# Side-chain swaps in a nanobody against a Weissella ASCH domain protein

The target is an ASCH domain-containing protein from Weissella.

Target sequence: MTPVVIDELAELVVKDKKVGTTSAVSLYEHDEPMPYVGALSIVLNSAEQPVAVIEATQVEKIRFDDVTPEHARLEGEGDLSLSYWRQVHKDIFESLFQGELGRPFNGDELVIFETFKRVF

Starting nanobody, numbered sequentially along the chain: EVQLVESGGGVVQPGGSLRLSCAASGFTVGNYYMSWVRQAPGKGPEWVSSISKGSDETLYADSVKGRFTISRDNSKNTLYLQMNSLRPEDTALYYCAKENRGPLNKLYSSQGTLVTVSS

In silico complex, binder last:
Amino acid sequence: MTPVVIDELAELVVKDKKVGTTSAVSLYEHDEPMPYVGALSIVLNSAEQPVAVIEATQVEKIRFDDVTPEHARLEGEGDLSLSYWRQVHKDIFESLFQGELGRPFNGDELVIFETFKRVF
Amino acid sequence: EVQLVESGGGVVQPGGSLRLSCAASGFTVGNYYMSWVRQAPGKGPEWVSSISKGSDETLYADSVKGRFTISRDNSKNTLYLQMNSLRPEDTALYYCAKENRGPLNKLYSSQGTLVTVSS
């Protein structure tokens, strides 16, 4: 992701417009913790500076292809559409899967959708 | 369940020292980029220090350079922050944090330990 995109996502969180985020299960290391309800995270800008603290309020594990228009709206990105969300996340996860796993990404992959609230 | 548990916070006079510890369970500290972040009362969070995988590289905010030292002990699976020459402006809740996954750039964080520097 470019620095501009990183900063845009961080700003959406700071403004309470982005209250959801998605990660891919296969990209977690074997011993790496998965998100859980109540977990705290520190949101960073492109300069690695903290801009917000968030707390996970809901965690869902679903297939990428089963992500809904409501999930896309909660992520607060672009025009809030599912089609925008799918294009952006497909591009990101395809790049990450090829780079980290050496295999393709497809819509059957499990993702973790976190809903969160900003606590600072 | 994964935990990051801080200890070593407390009340100290200006010029004093504290050593914060962050014991991890459920993952190996040395495999991840690790950070200390603090949040002073009424302010947003501020990055303090980071240590790379393999422990060759450390980074510090200008406000703490020369006074704070980040380290880790892989045998104890613990991250440390040695804080010397403490000042009232160092008063904050201190979090240890692990790099995380996904498009949103964020660090997984503990609940923090309070450091109060007052005369």

All structures and binding effects here are computed predictions, so experiments might show something different.

## Mutant 1

The starting nanobody, our first parent, takes asparagine in place of Lys106 and isoleucine in place of Leu107. Lys106 forms a salt bridge with target Glu114, while Leu107 pairs backbones with target Ile42 and rests against Leu44.

In silico, these swaps should lower affinity, so the parent stays. The mutant cannot be placed reliably on the target, but asparagine lacks the charge a salt bridge needs, which may contribute.

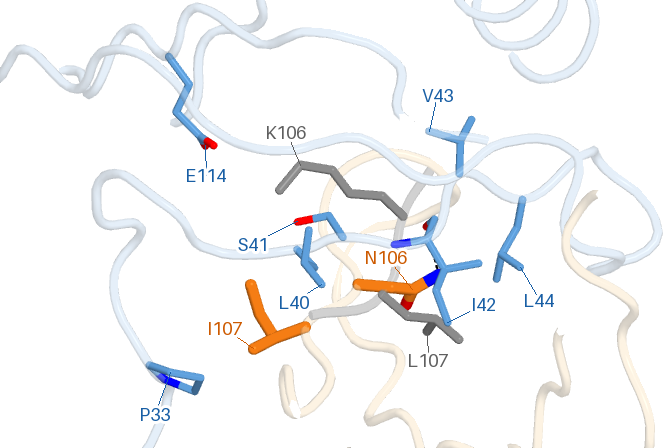
Asparagine at 106 and isoleucine at 107 near target Ile42, Leu44 and Glu114, with old side chains gray, new ones orange and target residues blue. Throughout, dashed lines are the polar contacts of just the one model drawn; a bond that most other predictions lack is treated as absent in the text.

## Mutant 2

The binder gets methionine in place of Asn105 and valine in place of Leu107. Asn105 hydrogen-bonds to the backbone of target Leu44 and Asn45, and both old residues touch Leu44.

This variant is predicted to bind far worse and is dropped. Its contacts are uncertain. Methionine gives up a polar amide and valine shortens a hydrophobic side chain; either could loosen the pairing with this target strand.

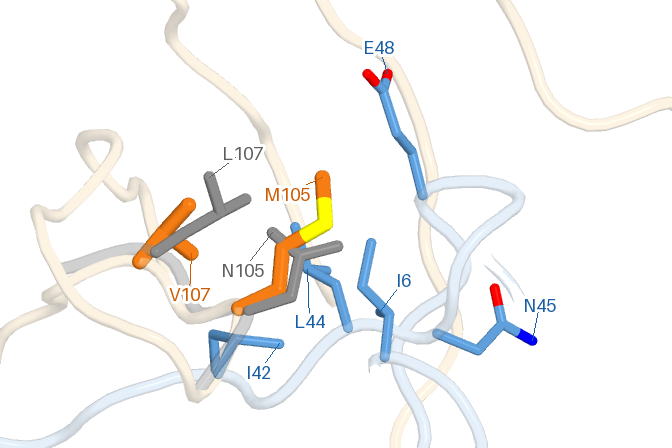
Methionine at 105 and valine at 107, with target Ile42, Leu44, Asn45 and Glu48.

## Mutant 3

Tyrosine in place of Gly102 accompanies valine in place of Leu107. Gly102 only grazes target Thr22 and Ser23, while Leu107 lies against target Leu44.

Following these swaps, predicted binding is greatly reduced, and the parent stands. No dependable arrangement emerges. The binder's loop may need glycine's smallness or flexibility, though valine could equally be responsible.

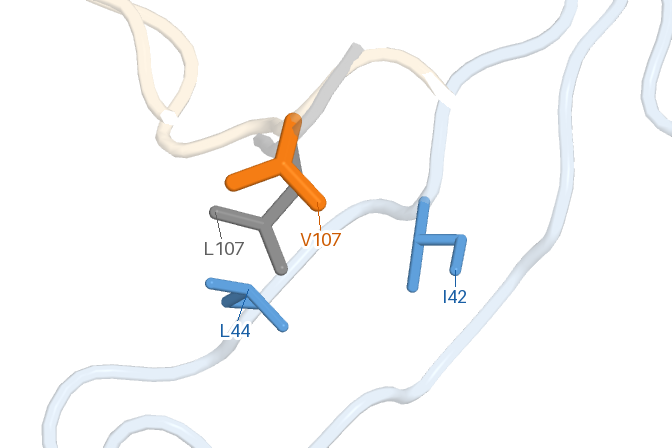
Valine in place of Leu107, beside target Ile42 and Leu44.

## Mutant 4

This mutant has aspartate in place of Asn31, which brushes target Asp31, and isoleucine in place of Leu107, the backbone partner of target Ile42.

If these swaps are made, binding is expected to be much poorer, so neither is kept. The geometry is unresolved, but aspartate might repel target Asp31, adding to any cost of isoleucine.

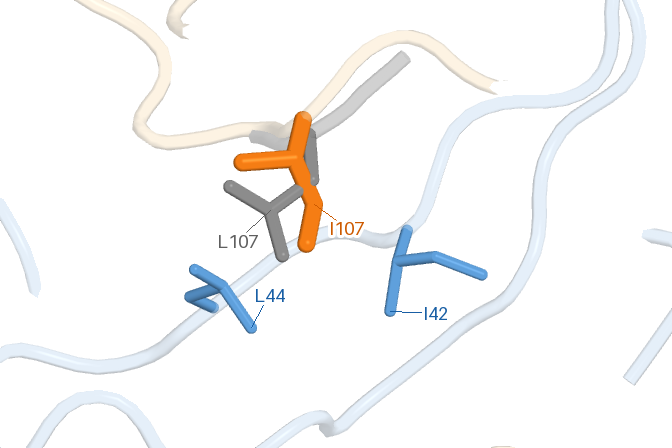
Isoleucine in place of Leu107, beside target Ile42 and Leu44.

## Mutant 5

The swaps are glutamine in place of Gly102 and isoleucine in place of Leu104. Gly102 has little contact, whereas Leu104 nestles among target Leu9, Val13, Lys18, Thr21, Val43 and Phe116.

The predicted outcome against the parent is a loss, and the pair is discarded. With no trustworthy placement, we can only infer that this largely hydrophobic pocket prefers leucine's shape, or that the loop needs its glycine.

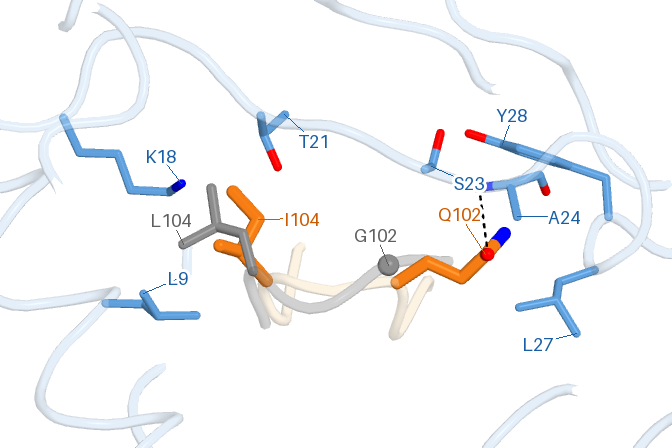
Glutamine at 102 and isoleucine at 104, with target Leu9, Lys18, Thr21, Ser23 and Tyr28.

## Mutant 6

Here the binder has arginine in place of Asn100 and tyrosine in place of Gly102. Asn100 skims target Tyr28 and Ser41, as Gly102 does Thr22 and Ser23.

Engagement of the target is expected to wane, so the parent remains. The binding mode is unclear. Perhaps these lightly contacting residues shape the loop and leave little room for bulk.

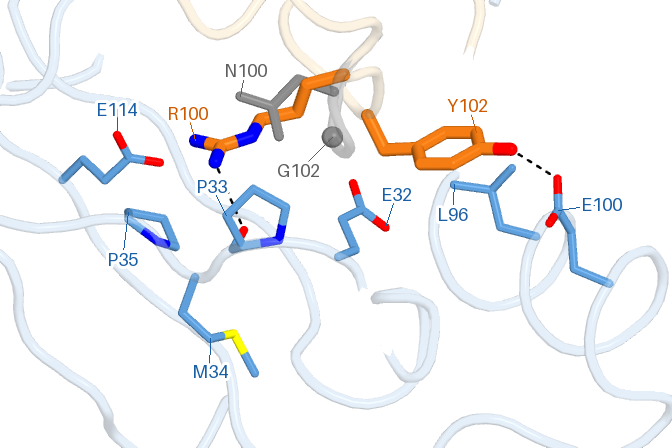
Arginine at 100 and tyrosine at 102, with target Glu32, Pro33, Leu96, Glu100 and Glu114.

## Mutant 7

Leucine in place of Phe27 joins valine in place of Leu107. The old side chains lean on target Pro33 and Leu44, respectively.

In silico, the pair should lower affinity sharply, and it is set aside. The new contacts cannot be trusted. Valine at 107 has now accompanied large losses with three different partners, which casts suspicion on it without isolating it.

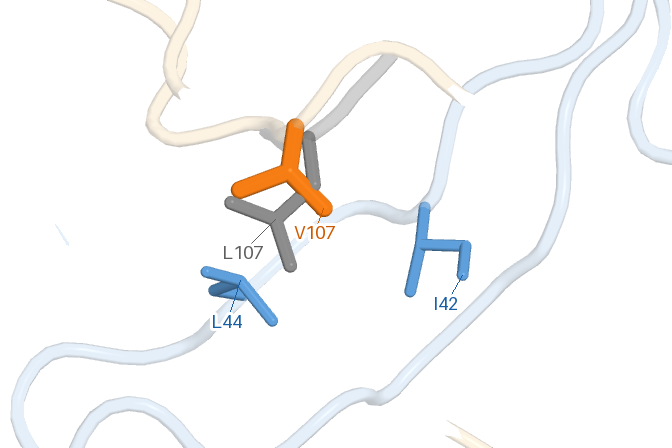
Valine in place of Leu107, with target Ile42 and Leu44.

## Mutant 8

The binder takes methionine in place of Leu104, in the pocket around target Val43, and phenylalanine in place of Leu107, against target Leu44.

This variant is predicted to bind worse and is not retained. It finds no well-defined position. Both replacements are hydrophobic, suggesting that shape also matters at one or both sites.

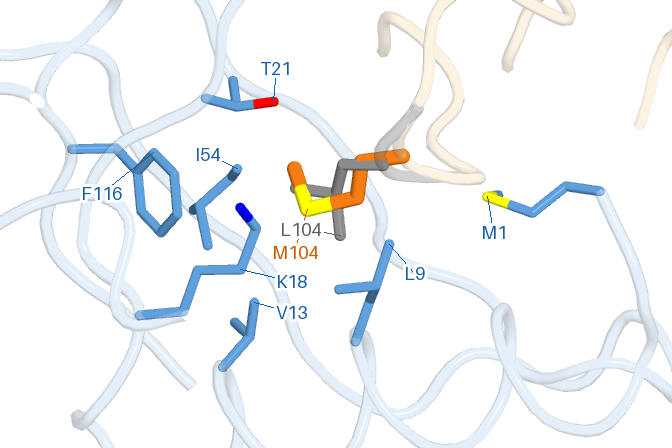
Methionine in place of Leu104, among target Leu9, Val13, Ile54 and Phe116.

## Mutant 9

Phenylalanine goes in place of both Val29 and Tyr32. Val29 has no lasting target contact, while Tyr32 hydrogen-bonds to target Asp31 and touches Glu32.

Following these swaps, modelled binding is reduced, and the parent stays. Binder Phe32 still touches target Glu32 but, lacking a hydroxyl, loses the hydrogen bond. Binder Pro45 and Ser109 also lose packing against target Val51 and Leu40, respectively. The missing bond may matter, or the bulk at 29 may distort the loop.

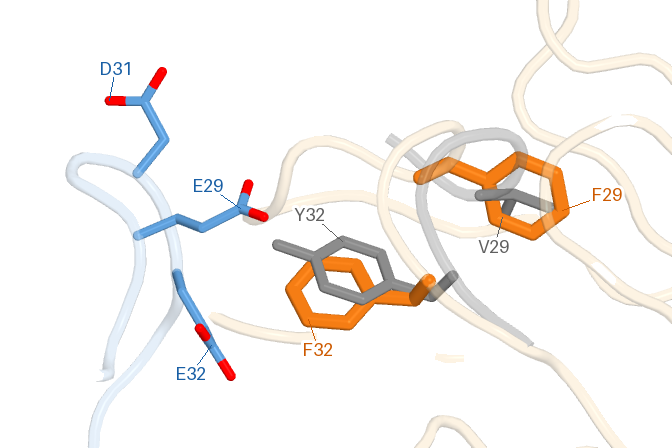
Phenylalanine at 29 and 32, with target Glu29, Asp31 and Glu32.

## Mutant 10

This mutant carries lysine in place of Arg101 and asparagine in place of Tyr108. Arg101 forms salt bridges with target Glu29, Glu32 and Glu100. Tyr108 hydrogen-bonds to target Tyr36 and sits against it and Ala39.

With these swaps, binding is expected to be far poorer, so both are dropped. No reliable structure shows why. Lysine keeps the charge but lacks arginine's broad hydrogen-bonding group, and asparagine offers no ring for packing; either could hurt.

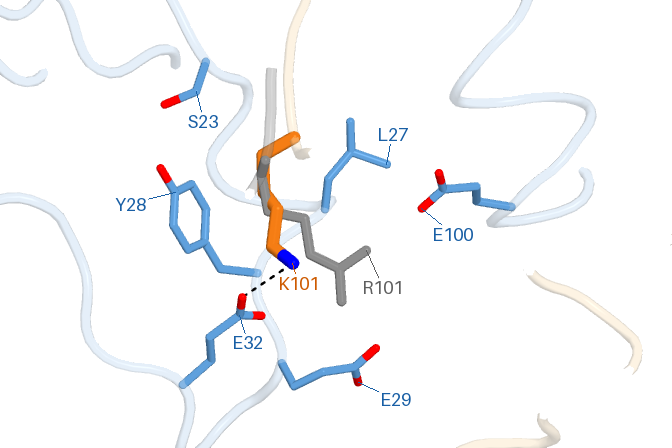
Lysine in place of Arg101, with target Tyr28, Glu29, Glu32 and Glu100.

## Mutant 11

Threonine in place of Asn31 comes with histidine in place of Tyr108. Asn31 hardly reaches target Asp31, while Tyr108 contacts target Tyr36 and Ala39.

Relative to the parent, the computed outcome is a large loss, and neither swap survives. The placement is doubtful, but both mutants lacking Tyr108 fare badly, hinting that its large ring and hydroxyl matter.

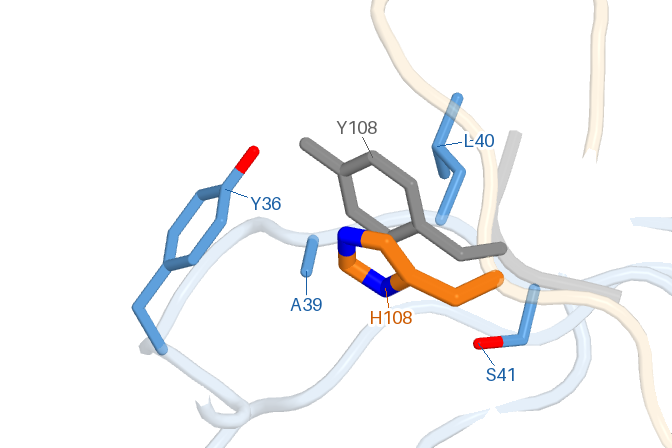
Histidine in place of Tyr108, near target Tyr36 and Ala39.

## Mutant 12

Methionine goes in place of both Ser52, which has no persistent target contact, and Leu107, which meets target Ile42 and Leu44.

Engagement is predicted to persist roughly unchanged, so the parent is kept. Binder Met107 preserves both the backbone bond to Ile42 and the packing against Leu44. Unlike valine and isoleucine, methionine and leucine do not branch at the beta carbon, and they lack phenylalanine's rigid ring, which may explain their fit.

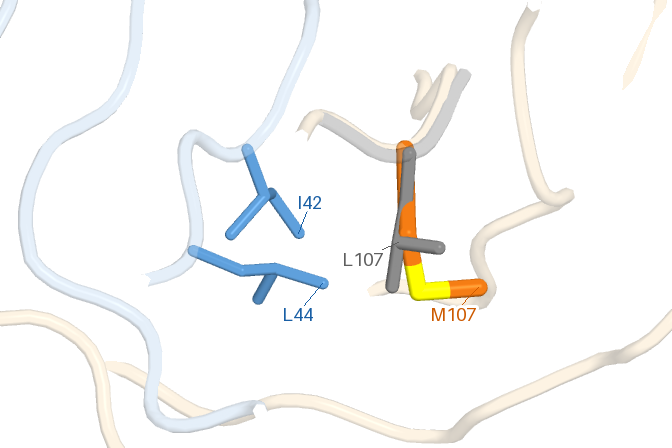
Methionine in place of Leu107, beside target Ile42 and Leu44.

## Mutant 13

The binder gets leucine in place of Phe27, which touches target Pro33, and isoleucine in place of Leu104, in the pocket lined by target Leu9 and Phe116.

In silico, these swaps should lower affinity, and the parent holds. The complex is poorly defined. Losing an aromatic ring against proline could contribute, as could moving a methyl branch inside the pocket.

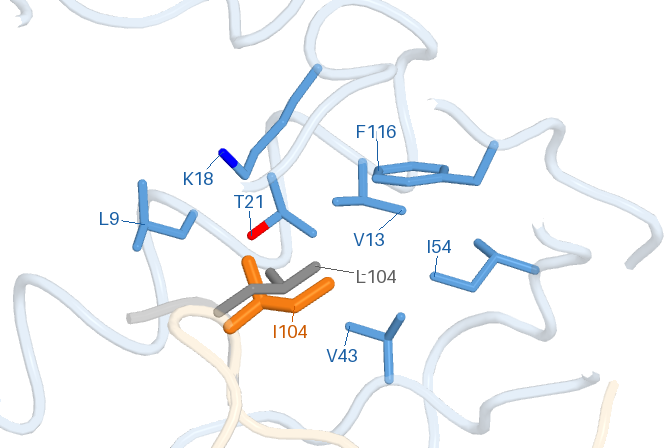
Isoleucine in place of Leu104, among target Leu9, Val13, Val43 and Phe116.

## Mutant 14

Tyrosine in place of Leu104 is paired with valine in place of Leu107. The first leucine fills the pocket by target Val43, and the second covers target Leu44.

This variant is expected to bind much worse and is discarded. Its contacts remain unknown. Tyrosine may be too large or polar for the pocket, but every other mutant with valine at 107 also drops steeply.

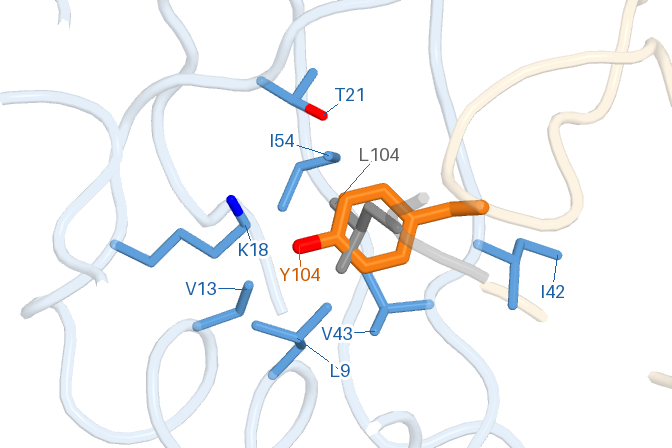
Tyrosine in place of Leu104, among target Leu9, Val13, Thr21 and Val43.

## Mutant 15

The swaps are histidine in place of Asn31 and phenylalanine in place of Tyr32. Asn31 just brushes target Asp31, while Tyr32 hydrogen-bonds to it and touches target Glu32.

Following these swaps, predicted binding is greatly enhanced, and this mutant becomes the parent. Binder His31 and Thr28 now hydrogen-bond to target Asp31, and Phe32 lies against target Glu29 and Glu32. Binder Pro45 loses contact with target Val51 and Ala52. Histidine plausibly reaches the carboxylate better than asparagine, aspartate or threonine can, though this pair does not separate its effect from phenylalanine's.

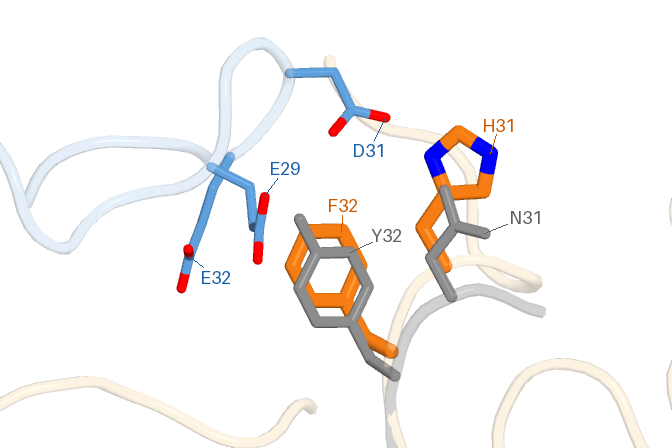
Histidine at 31 and phenylalanine at 32, with target Glu29, Asp31 and Glu32.

## Mutant 16

The new parent takes tyrosine in place of Phe32 and arginine in place of Lys106. Phe32 touches target Glu29 and Glu32. Lys106 rests on target Ser41 and Val43 and forms a salt bridge with Glu114.

If these swaps are made, binding is predicted to be better, and both are kept. Binder Tyr32 regains its hydrogen bond to target Asp31 and adds one to the backbone of Glu32, while binder Thr28 loses its bond to Asp31. Arg106 keeps the salt bridge, leaves target Val43 and gains a hydrogen bond to Ser41. Richer hydrogen bonding at either site could explain the gain.

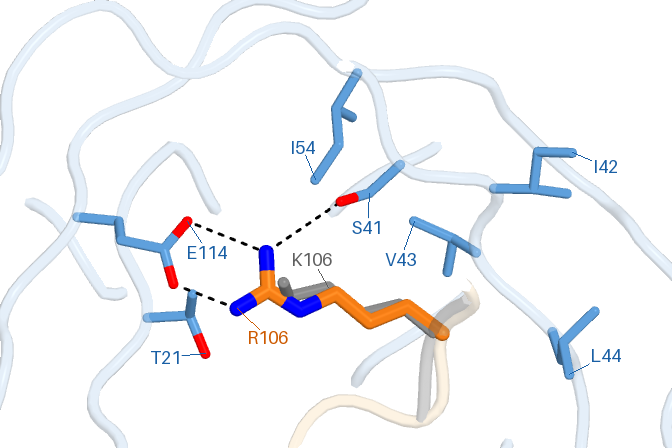
Arginine in place of Lys106, with target Ser41, Val43 and Glu114.

## What this target wants from a binder

Mutant 16 is the best design overall, with a confidently modelled interface and far better predicted binding than the start. Since Tyr32 is restored, its net changes are histidine in place of Asn31 and arginine in place of Lys106.

Final sequence: EVQLVESGGGVVQPGGSLRLSCAASGFTVGHYYMSWVRQAPGKGPEWVSSISKGSDETLYADSVKGRFTISRDNSKNTLYLQMNSLRPEDTALYYCAKENRGPLNRLYSSQGTLVTVSS

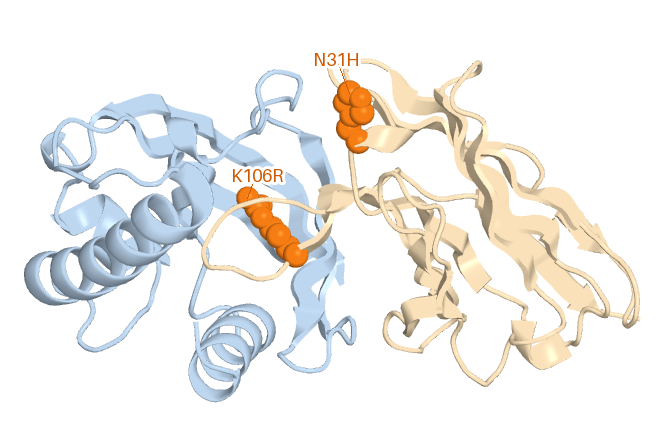
The final complex, with the target pale blue, the binder pale orange and the changed side chains, His31 and Arg106, as orange spheres.

The predictions favor a binder loop that pairs with a target strand, joining the backbones of binder Asn105, Leu107 and Ser109 to target Leu44, Ile42 and Leu40. Along that loop they favor leucine at 104 for the hydrophobic pocket, a positive charge at 106 for target Glu114, leucine or methionine at 107, and tyrosine at 108 against target Tyr36.

The target's acidic loop appears to suit hydrogen-bond donors and positive charges: binder His31 and Tyr32 for target Asp31, and binder Lys98 and Arg101 for target Glu32. Binder Phe27 covers target Pro33. Binder Val37, Pro45, Trp47 and Tyr95, never varied, add packing around target Ile42 and Pro50.

The predictions disfavor beta-branched or aromatic residues at binder position 107, replacements for Leu104 or Tyr108, bulk at 102 and a negative charge at 31. Because every mutant carries two swaps, each of these preferences remains an inference.